The target is UPF0292 protein AF_0905 from Archaeoglobus fulgidus.

Target sequence (residues written without a prefix): MEDYKPFFEAIDELKEKSENGWVVVVEGKKDVRSLRAIGVSGEIVVFTGYASTADTLKDRKVIILTDSDAKGMEIEKGLVEALKTYGKIPDVEIKRKIFSNVRKEISKVEEISAFYEKISGIEL

Starting antibody Fv (heavy chain H: and light chain L:, each numbered sequentially): VH: EVQLVQSGAEVKKPGSSVKVSCKASGGTFSDYAISWVRQAPGQGLEWMGRIIPIFGDANYAQKFQGRVTITADESTSTAYMELSSLRSEDTAVYYCARESYYRGTGYYFDYWGQGTLVTVSS VL: NFMLTQPHSVSESPGKTVTISCTRSSGSIADNYVKWYQQRPGSAPTTVIYEDNQRPSGVPDRFSGSIDSSSNSASLTISGLKTEDEADYYCQSYDSSTYHWVFGGGTKLTVL

A model of the two together, with the target as the first chain:
Amino acid sequence: MEDYKPFFEAIDELKEKSENGWVVVVEGKKDVRSLRAIGVSGEIVVFTGYASTADTLKDRKVIILTDSDAKGMEIEKGLVEALKTYGKIPDVEIKRKIFSNVRKEISKVEEISAFYEKISGIEL
Amino acid sequence: EVQLVQSGAEVKKPGSSVKVSCKASGGTFSDYAISWVRQAPGQGLEWMGRIIPIFGDANYAQKFQGRVTITADESTSTAYMELSSLRSEDTAVYYCARESYYRGTGYYFDYWGQGTLVTVSS
Amino acid sequence: NFMLTQPHSVSESPGKTVTISCTRSSGSIADNYVKWYQQRPGSAPTTVIYEDNQRPSGVPDRFSGSIDSSSNSASLTISGLKTEDEADYYCQSYDSSTYHWVFGGGTKLTVL
């Protein structure tokens, strides 16, 4: 866990896609605040239900960024299935890249901003 | 207003099956999971399994694996729980419950059906 | 898999405070949110606490929830007890390893 380069690269990829019209789906308002703090500037949508969220996003490019825990994976799986009915394939790999090397330290999207600040030394 | 209305009480013989329905109204059926919970007379709540209608797969507690089947019909907004090979120990009130996720409320059972008494006697 | 253990019964006088414990047998109580349900005789359960310490709309503020990591337990506290609080109370948590819900054994609250 001393090498956080993959984490920062995943955050940069997230920010770039967000700037280029990809919509980020999260579980709650604290997640939105965390992502805004690290510079995610595009549209962020809070999950409100599988069918309702997928209908909102059926014509968009989507990144699913739910928590890296059992509930977050369950929401991701269900939302992927719901979007499939519209012929959409959301990005689920950015979440995997963000959490893969930091899972011992954080598992929730709302924790990202404080962790980013801690390991980067950049005041947010 | 969200409501879950279950089918009526049933009396069954050992070895038979029962199928309980749970009709949802007042919400978007495919947004949520439906769980089934039973309660034997004088006993506590026991989770049996759940279904997320949007992808149709059910998940069952180990105790009921092989005897319970949970299904959903999106067109009628109805979930079903079928329990087979009934025994006297299966006498209980069977509840359906909606597993809500909503921003700021977290995950919990926000609406419950009225319960269906299933009596298994010879 | 883990179990949630509650006392079988508790009793207390009107106006007093009662605390109902919910102890997790393995893994950390803090790994998943704890919910509390109230069930009166002949009725379906209703939620009084979710996300460890949050109240749904309409639940009085004399109901509160807490987590104690050192004892690996959650607690439901009811202050200013009223006779209408007499009910069974269940804690509930999620088993992340199996994607299953787990209920505590339930606690009968008697208000004397």

Every structure and binding outcome here comes from prediction, and none from experiment.

## Design 1: H:R103D + H:T105S

Both replacements lie in CDR-H3. The starting antibody cannot be placed reliably on the target, so H:Arg103 and H:Thr105 have no assignable partners. Put simply, the pair is predicted to leave binding about as it was. H:Asp103 finds no lasting contact and H:Ser105 only grazes the target's Glu27, so neither appears to supply an anchor. The start remains the working design.

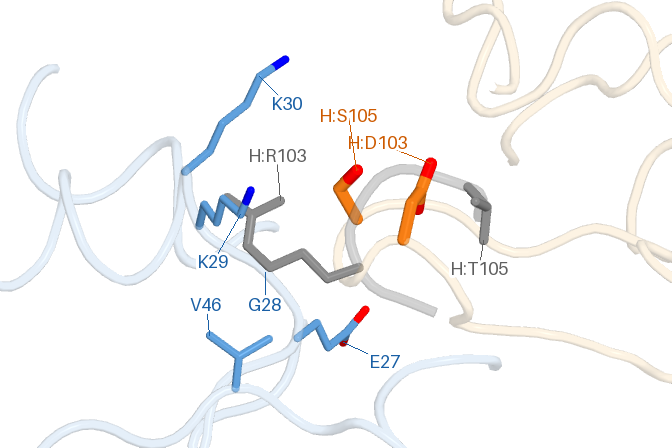
H:R103D + H:T105S near Glu27, Gly28, Lys29, Lys30 and Val46, with old side chains gray, new ones orange and target residues blue. Dashes in these pictures mark polar contacts in a single prediction; the text goes by what most predictions agree on, which may be fewer bonds.

## Design 2: H:S30Y

H:Ser30 in CDR-H1, also without defined contacts, becomes a bulky aromatic. When you put H:S30Y into the binder, predicted affinity falls. The placement stays uncertain, leaving no contacts to explain the loss, and the replacement is dropped.

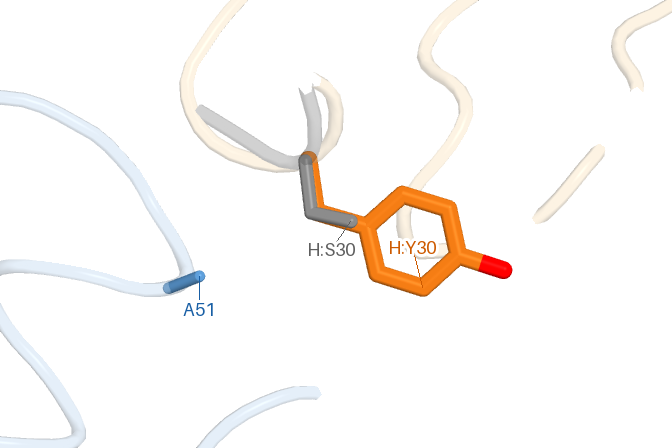
H:S30Y beside target Ala51.

## Design 3: H:R103D + H:G104S + H:T105R

Three consecutive CDR-H3 residues change, none with an established partner. Incorporating the set is expected to reduce affinity. No dependable binding mode emerges, and the three effects cannot be separated. The starting sequence stays.

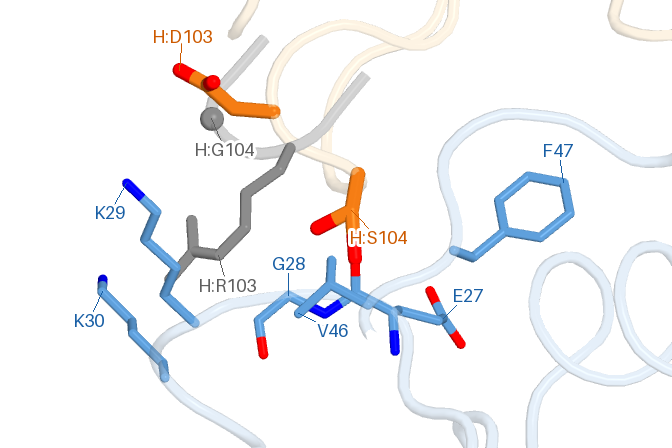
H:R103D + H:G104S with target Glu27 through Lys30, Val46 and Phe47.

## Design 4: H:G104D

H:Gly104, a flexible point in CDR-H3 with no assignable contacts, acquires a short acidic side chain. This variant is modelled as a better binder than the working design, and takes its place. H:Asp104 rests against target Lys29 and hydrogen-bonds to its backbone. Lys29 begins a helix, where exposed backbone amides typically welcome a carboxylate, so the aspartate probably anchors the loop by capping that helix.

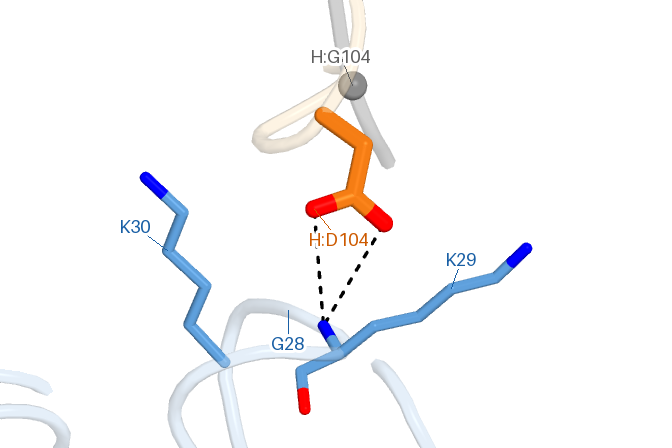
H:G104D with target Gly28, Lys29 and Lys30.

## Design 5: H:T105S

H:Thr105, which has no persistent contact with the target, loses its methyl group. The predicted consequence is weakened binding, so threonine stays. Serine is equally unengaged, and H:Tyr107 actually gains packing against target Ile75. The contacts do not account for the decline.

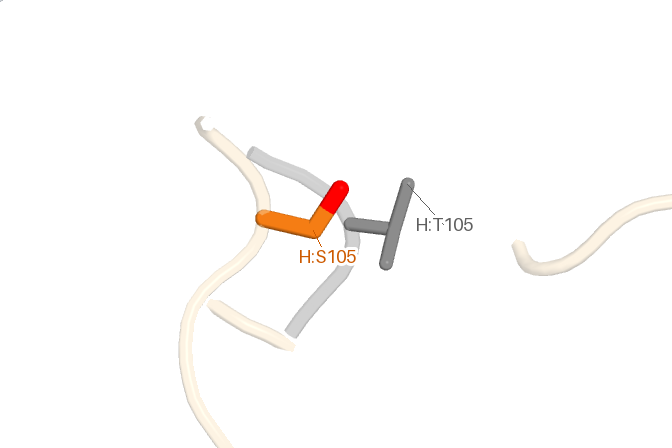
H:T105S, with no target residue near enough to show.

## Design 6: H:D104K

This reverses the charge of H:Asp104, which lies against target Lys29 and bonds to its backbone. Applied to the working design, H:D104K strongly disfavors binding in the model and is discarded. The antibody no longer has a well-defined position. That fits the capping interpretation, since a lysine ammonium group cannot accept a hydrogen bond and may also be repelled by target Lys29 and Lys30.

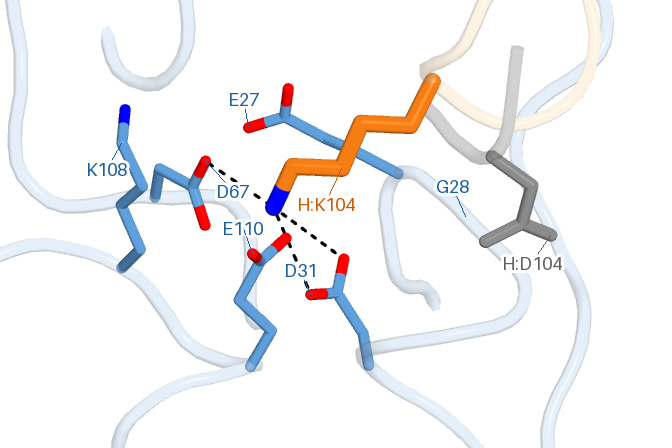
H:D104K, with the old binder overlaid on the new pose, near target Glu27, Gly28, Asp31, Asp67, Lys108 and Glu110.

## Design 7: H:D104P + H:T105S

Proline replaces the aspartate that holds target Lys29, and serine replaces its unengaged neighbor. In short, the pair is predicted to make the binder stick far less tightly, and is not kept. The docking again becomes unreliable. Proline removes the carboxylate and constrains the loop, a plausible cost, although H:T105S was unfavorable alone and may contribute.

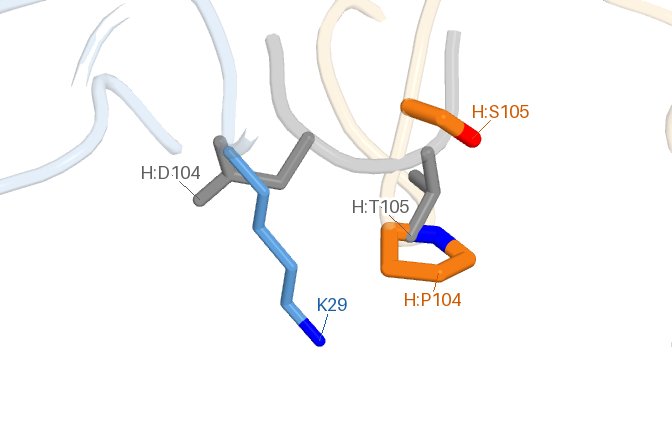
H:D104P + H:T105S near target Lys29, with the old binder superposed on the new pose.

## Design 8: H:F55Y + H:T105R + H:Y107W

In CDR-H2, H:Phe55 lies along a target helix at Lys77, Gly78 and Glu81. In CDR-H3, H:Thr105 has no regular partner, while H:Tyr107 hydrogen-bonds to Glu27 and leans on Lys71. When you make all three replacements, predicted affinity rises sharply, giving a new working design.

H:Tyr55 retains Lys77 and Glu81, H:Arg105 remains unengaged, and H:Trp107 settles against Phe47 and Tyr50. The surroundings shift too: H:Tyr101 meets Thr48 and L:Tyr99 meets Lys71, while H:Arg103 leaves Glu27. Lys71 loses its salt bridge to H:Glu99 but also escapes the nearby positive charge of H:Arg50. A large indole covering two target aromatics is an attractive explanation, but no variant isolates it.

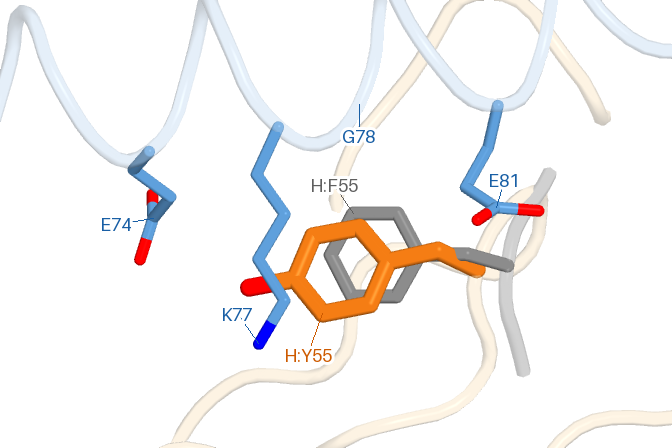
H:F55Y with target Glu74, Lys77, Gly78 and Glu81.

## Design 9: H:D57E + H:R103S

H:Asp57 in CDR-H2 just brushes target Lys77, and H:Arg103 lies against Val46 and Thr48. Incorporating the pair is expected to boost affinity slightly, and both are carried forward. Neither new side chain holds a consistent contact, but H:Asp104 regains its hydrogen bond to the Lys29 backbone. A smaller neighbor may let the aspartate seat better, though either replacement could be responsible.

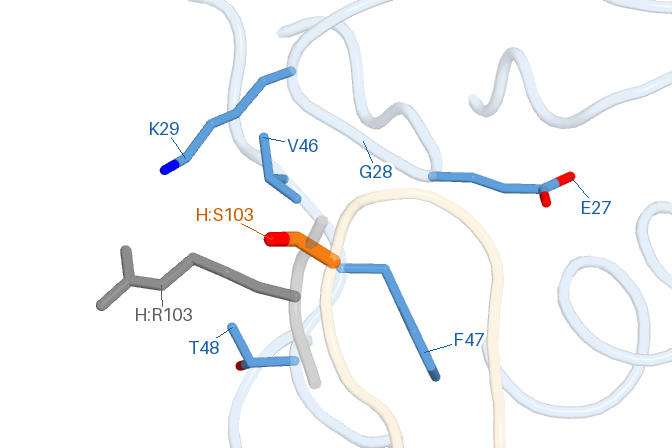
H:R103S with target Glu27 through Lys29 and Val46 through Thr48.

## Design 10: H:D31S

H:Asp31 in CDR-H1 sits against target Gly49 and Ser52. It hydrogen-bonds to the backbones of Tyr50, Ala51 and Ser52 and to the Ser52 side chain, and its own backbone also bonds to that of Tyr50. The serine variant is computed to be a far worse binder than the working design and is rejected. No reliable placement survives. These target residues open another helix, and a single neutral hydroxyl probably cannot replace a carboxylate as its cap.

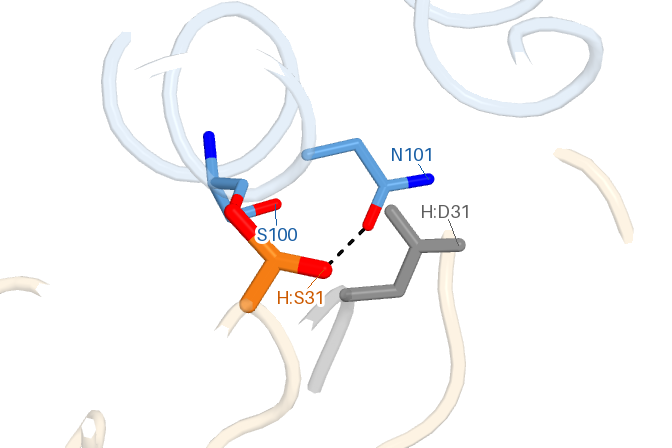
H:D31S, with the old binder overlaid on the new pose, near target Ser100 and Asn101.

## Design 11: H:G27Y + L:H100G

Neither H:Gly27 in CDR-H1 nor L:His100 in CDR-L3 consistently touches the target. The predicted consequence of replacing both is greatly weakened binding, so neither change is kept. The complex becomes poorly defined, which direct contacts do not explain. Removing one glycine and introducing another might alter the loops' shapes.

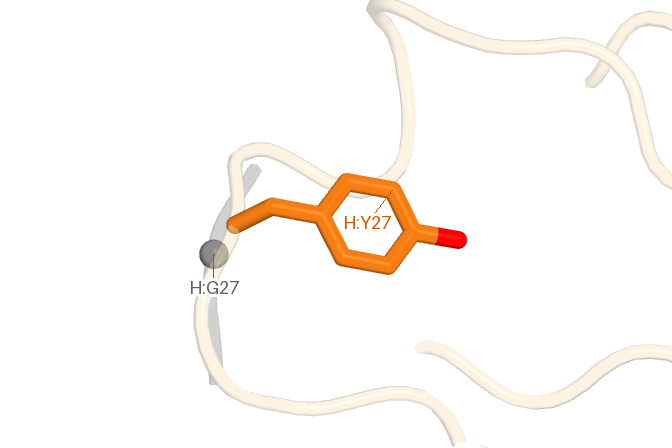
H:G27Y, with no target residue within drawing range.

## Design 12: H:G27Y + H:A33H + H:G106D

Three small residues without stable target contacts grow, two in CDR-H1 and one in CDR-H3. Applied to the working design, the combination disfavors predicted binding and is set aside.

H:His33 stacks up against the surface of target Tyr50 and hydrogen-bonds to it, and salt bridges join H:Asp106 to Lys71 and H:Glu57 to Lys77. However, CDR-H2 loses packing between H:Arg50 and Glu74, H:Ile54 and Gly78, and H:Tyr55 and Glu81. Those losses, or strain from replacing two glycines, may outweigh the gains.

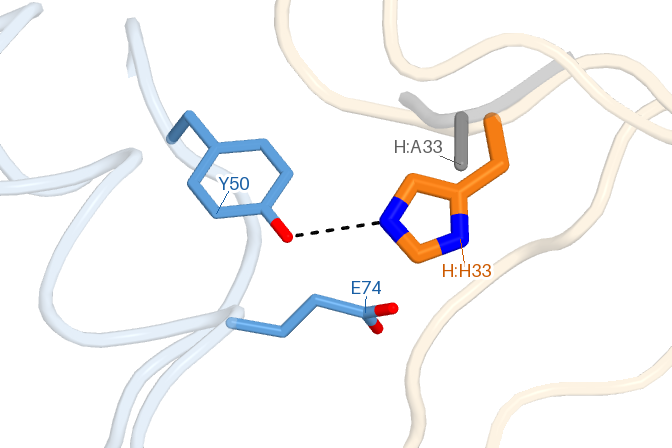
H:A33H with target Tyr50 and Glu74.

## Design 13: L:N32D

L:Asn32 in CDR-L1, which has no lasting target partner, becomes acidic. Put simply, L:N32D is predicted to make the binder stick much less tightly, and the working design is unchanged.

L:Asp32 forms a salt bridge with Lys71, and H:Glu57 forms one with Lys77. Meanwhile, H:Asp31 loses its main-chain bond to Tyr50, H:Arg50 its packing against Glu74, and L:Tyr99 its packing against Lys71. The antibody may shift to make the new bridge, but the contacts do not clearly explain so large a loss.

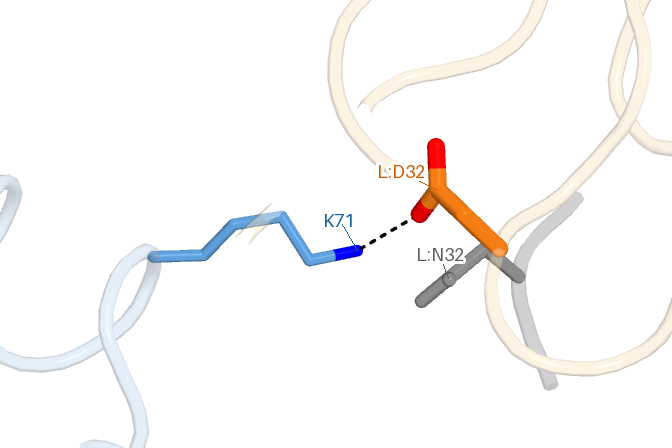
L:N32D beside target Lys71.

## Design 14: H:A33H + L:N32D

Two earlier replacements are combined, at positions where H:Ala33 and L:Asn32 make no persistent contact. When you put both into the binder, predicted affinity rises, and both are kept.

H:His33 again contacts and hydrogen-bonds to Tyr50, and the bridges to Lys71 and Lys77 return. H:Asp104 trades packing against Lys29 for a bond to the Lys30 backbone. H:Asp31 and H:Arg50 suffer the same losses as in design 13, so those alone cannot explain that result. Only the histidine separates the two designs, suggesting that its hold on Tyr50 makes this arrangement worthwhile. It is never tested alone, and design 12 shows that it does not guarantee a gain.

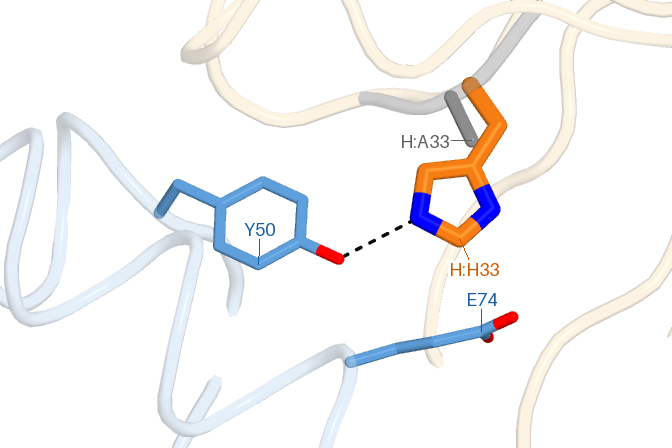
H:A33H in this combination, with target Tyr50 and Glu74.

## What the target wants

Design 14 is the best overall, with a confidently modelled interface and far better predicted binding than the start. It carries H:A33H + H:F55Y + H:D57E + H:R103S + H:G104D + H:T105R + H:Y107W + L:N32D.

Final sequence: VH: EVQLVQSGAEVKKPGSSVKVSCKASGGTFSDYHISWVRQAPGQGLEWMGRIIPIYGEANYAQKFQGRVTITADESTSTAYMELSSLRSEDTAVYYCARESYYSDRGWYFDYWGQGTLVTVSS VL: NFMLTQPHSVSESPGKTVTISCTRSSGSIADDYVKWYQQRPGSAPTTVIYEDNQRPSGVPDRFSGSIDSSSNSASLTISGLKTEDEADYYCQSYDSSTYHWVFGGGTKLTVL

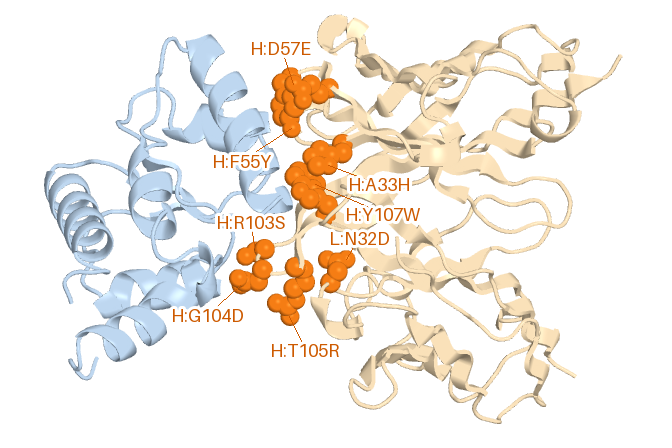
The final complex, with the target pale blue, the binder pale orange and side chains that differ from the start as orange spheres.

The predictions most clearly favor short carboxylates at two target helix starts: H:Asp31 at Tyr50 through Ser52, and H:Asp104 at Lys29 and Lys30, despite the target's nearby Asp31 and Glu110.

They also favor rings and nonpolar side chains around target Phe47 and Tyr50, supplied by H:Trp107, H:Tyr101, H:His33, H:Ile52 and H:Ile54. Along the helix spanning Ala70 to Ala82, H:Tyr55, L:Tyr94 and L:Tyr99 provide packing, while H:Arg50 pairs with Glu74, H:Glu57 with Lys77 and L:Asp32 with Lys71. Most of these roles rest on modelled contacts rather than isolated replacements.

The predictions argue against removing either capping aspartate, and against counting on a salt bridge alone: an added acid facing Lys71 accompanies a gain only when L:Asp32 is paired with H:His33. Loop positions without contacts also deserve care, since H:T105S alone and both combinations containing H:G27Y lower predicted affinity.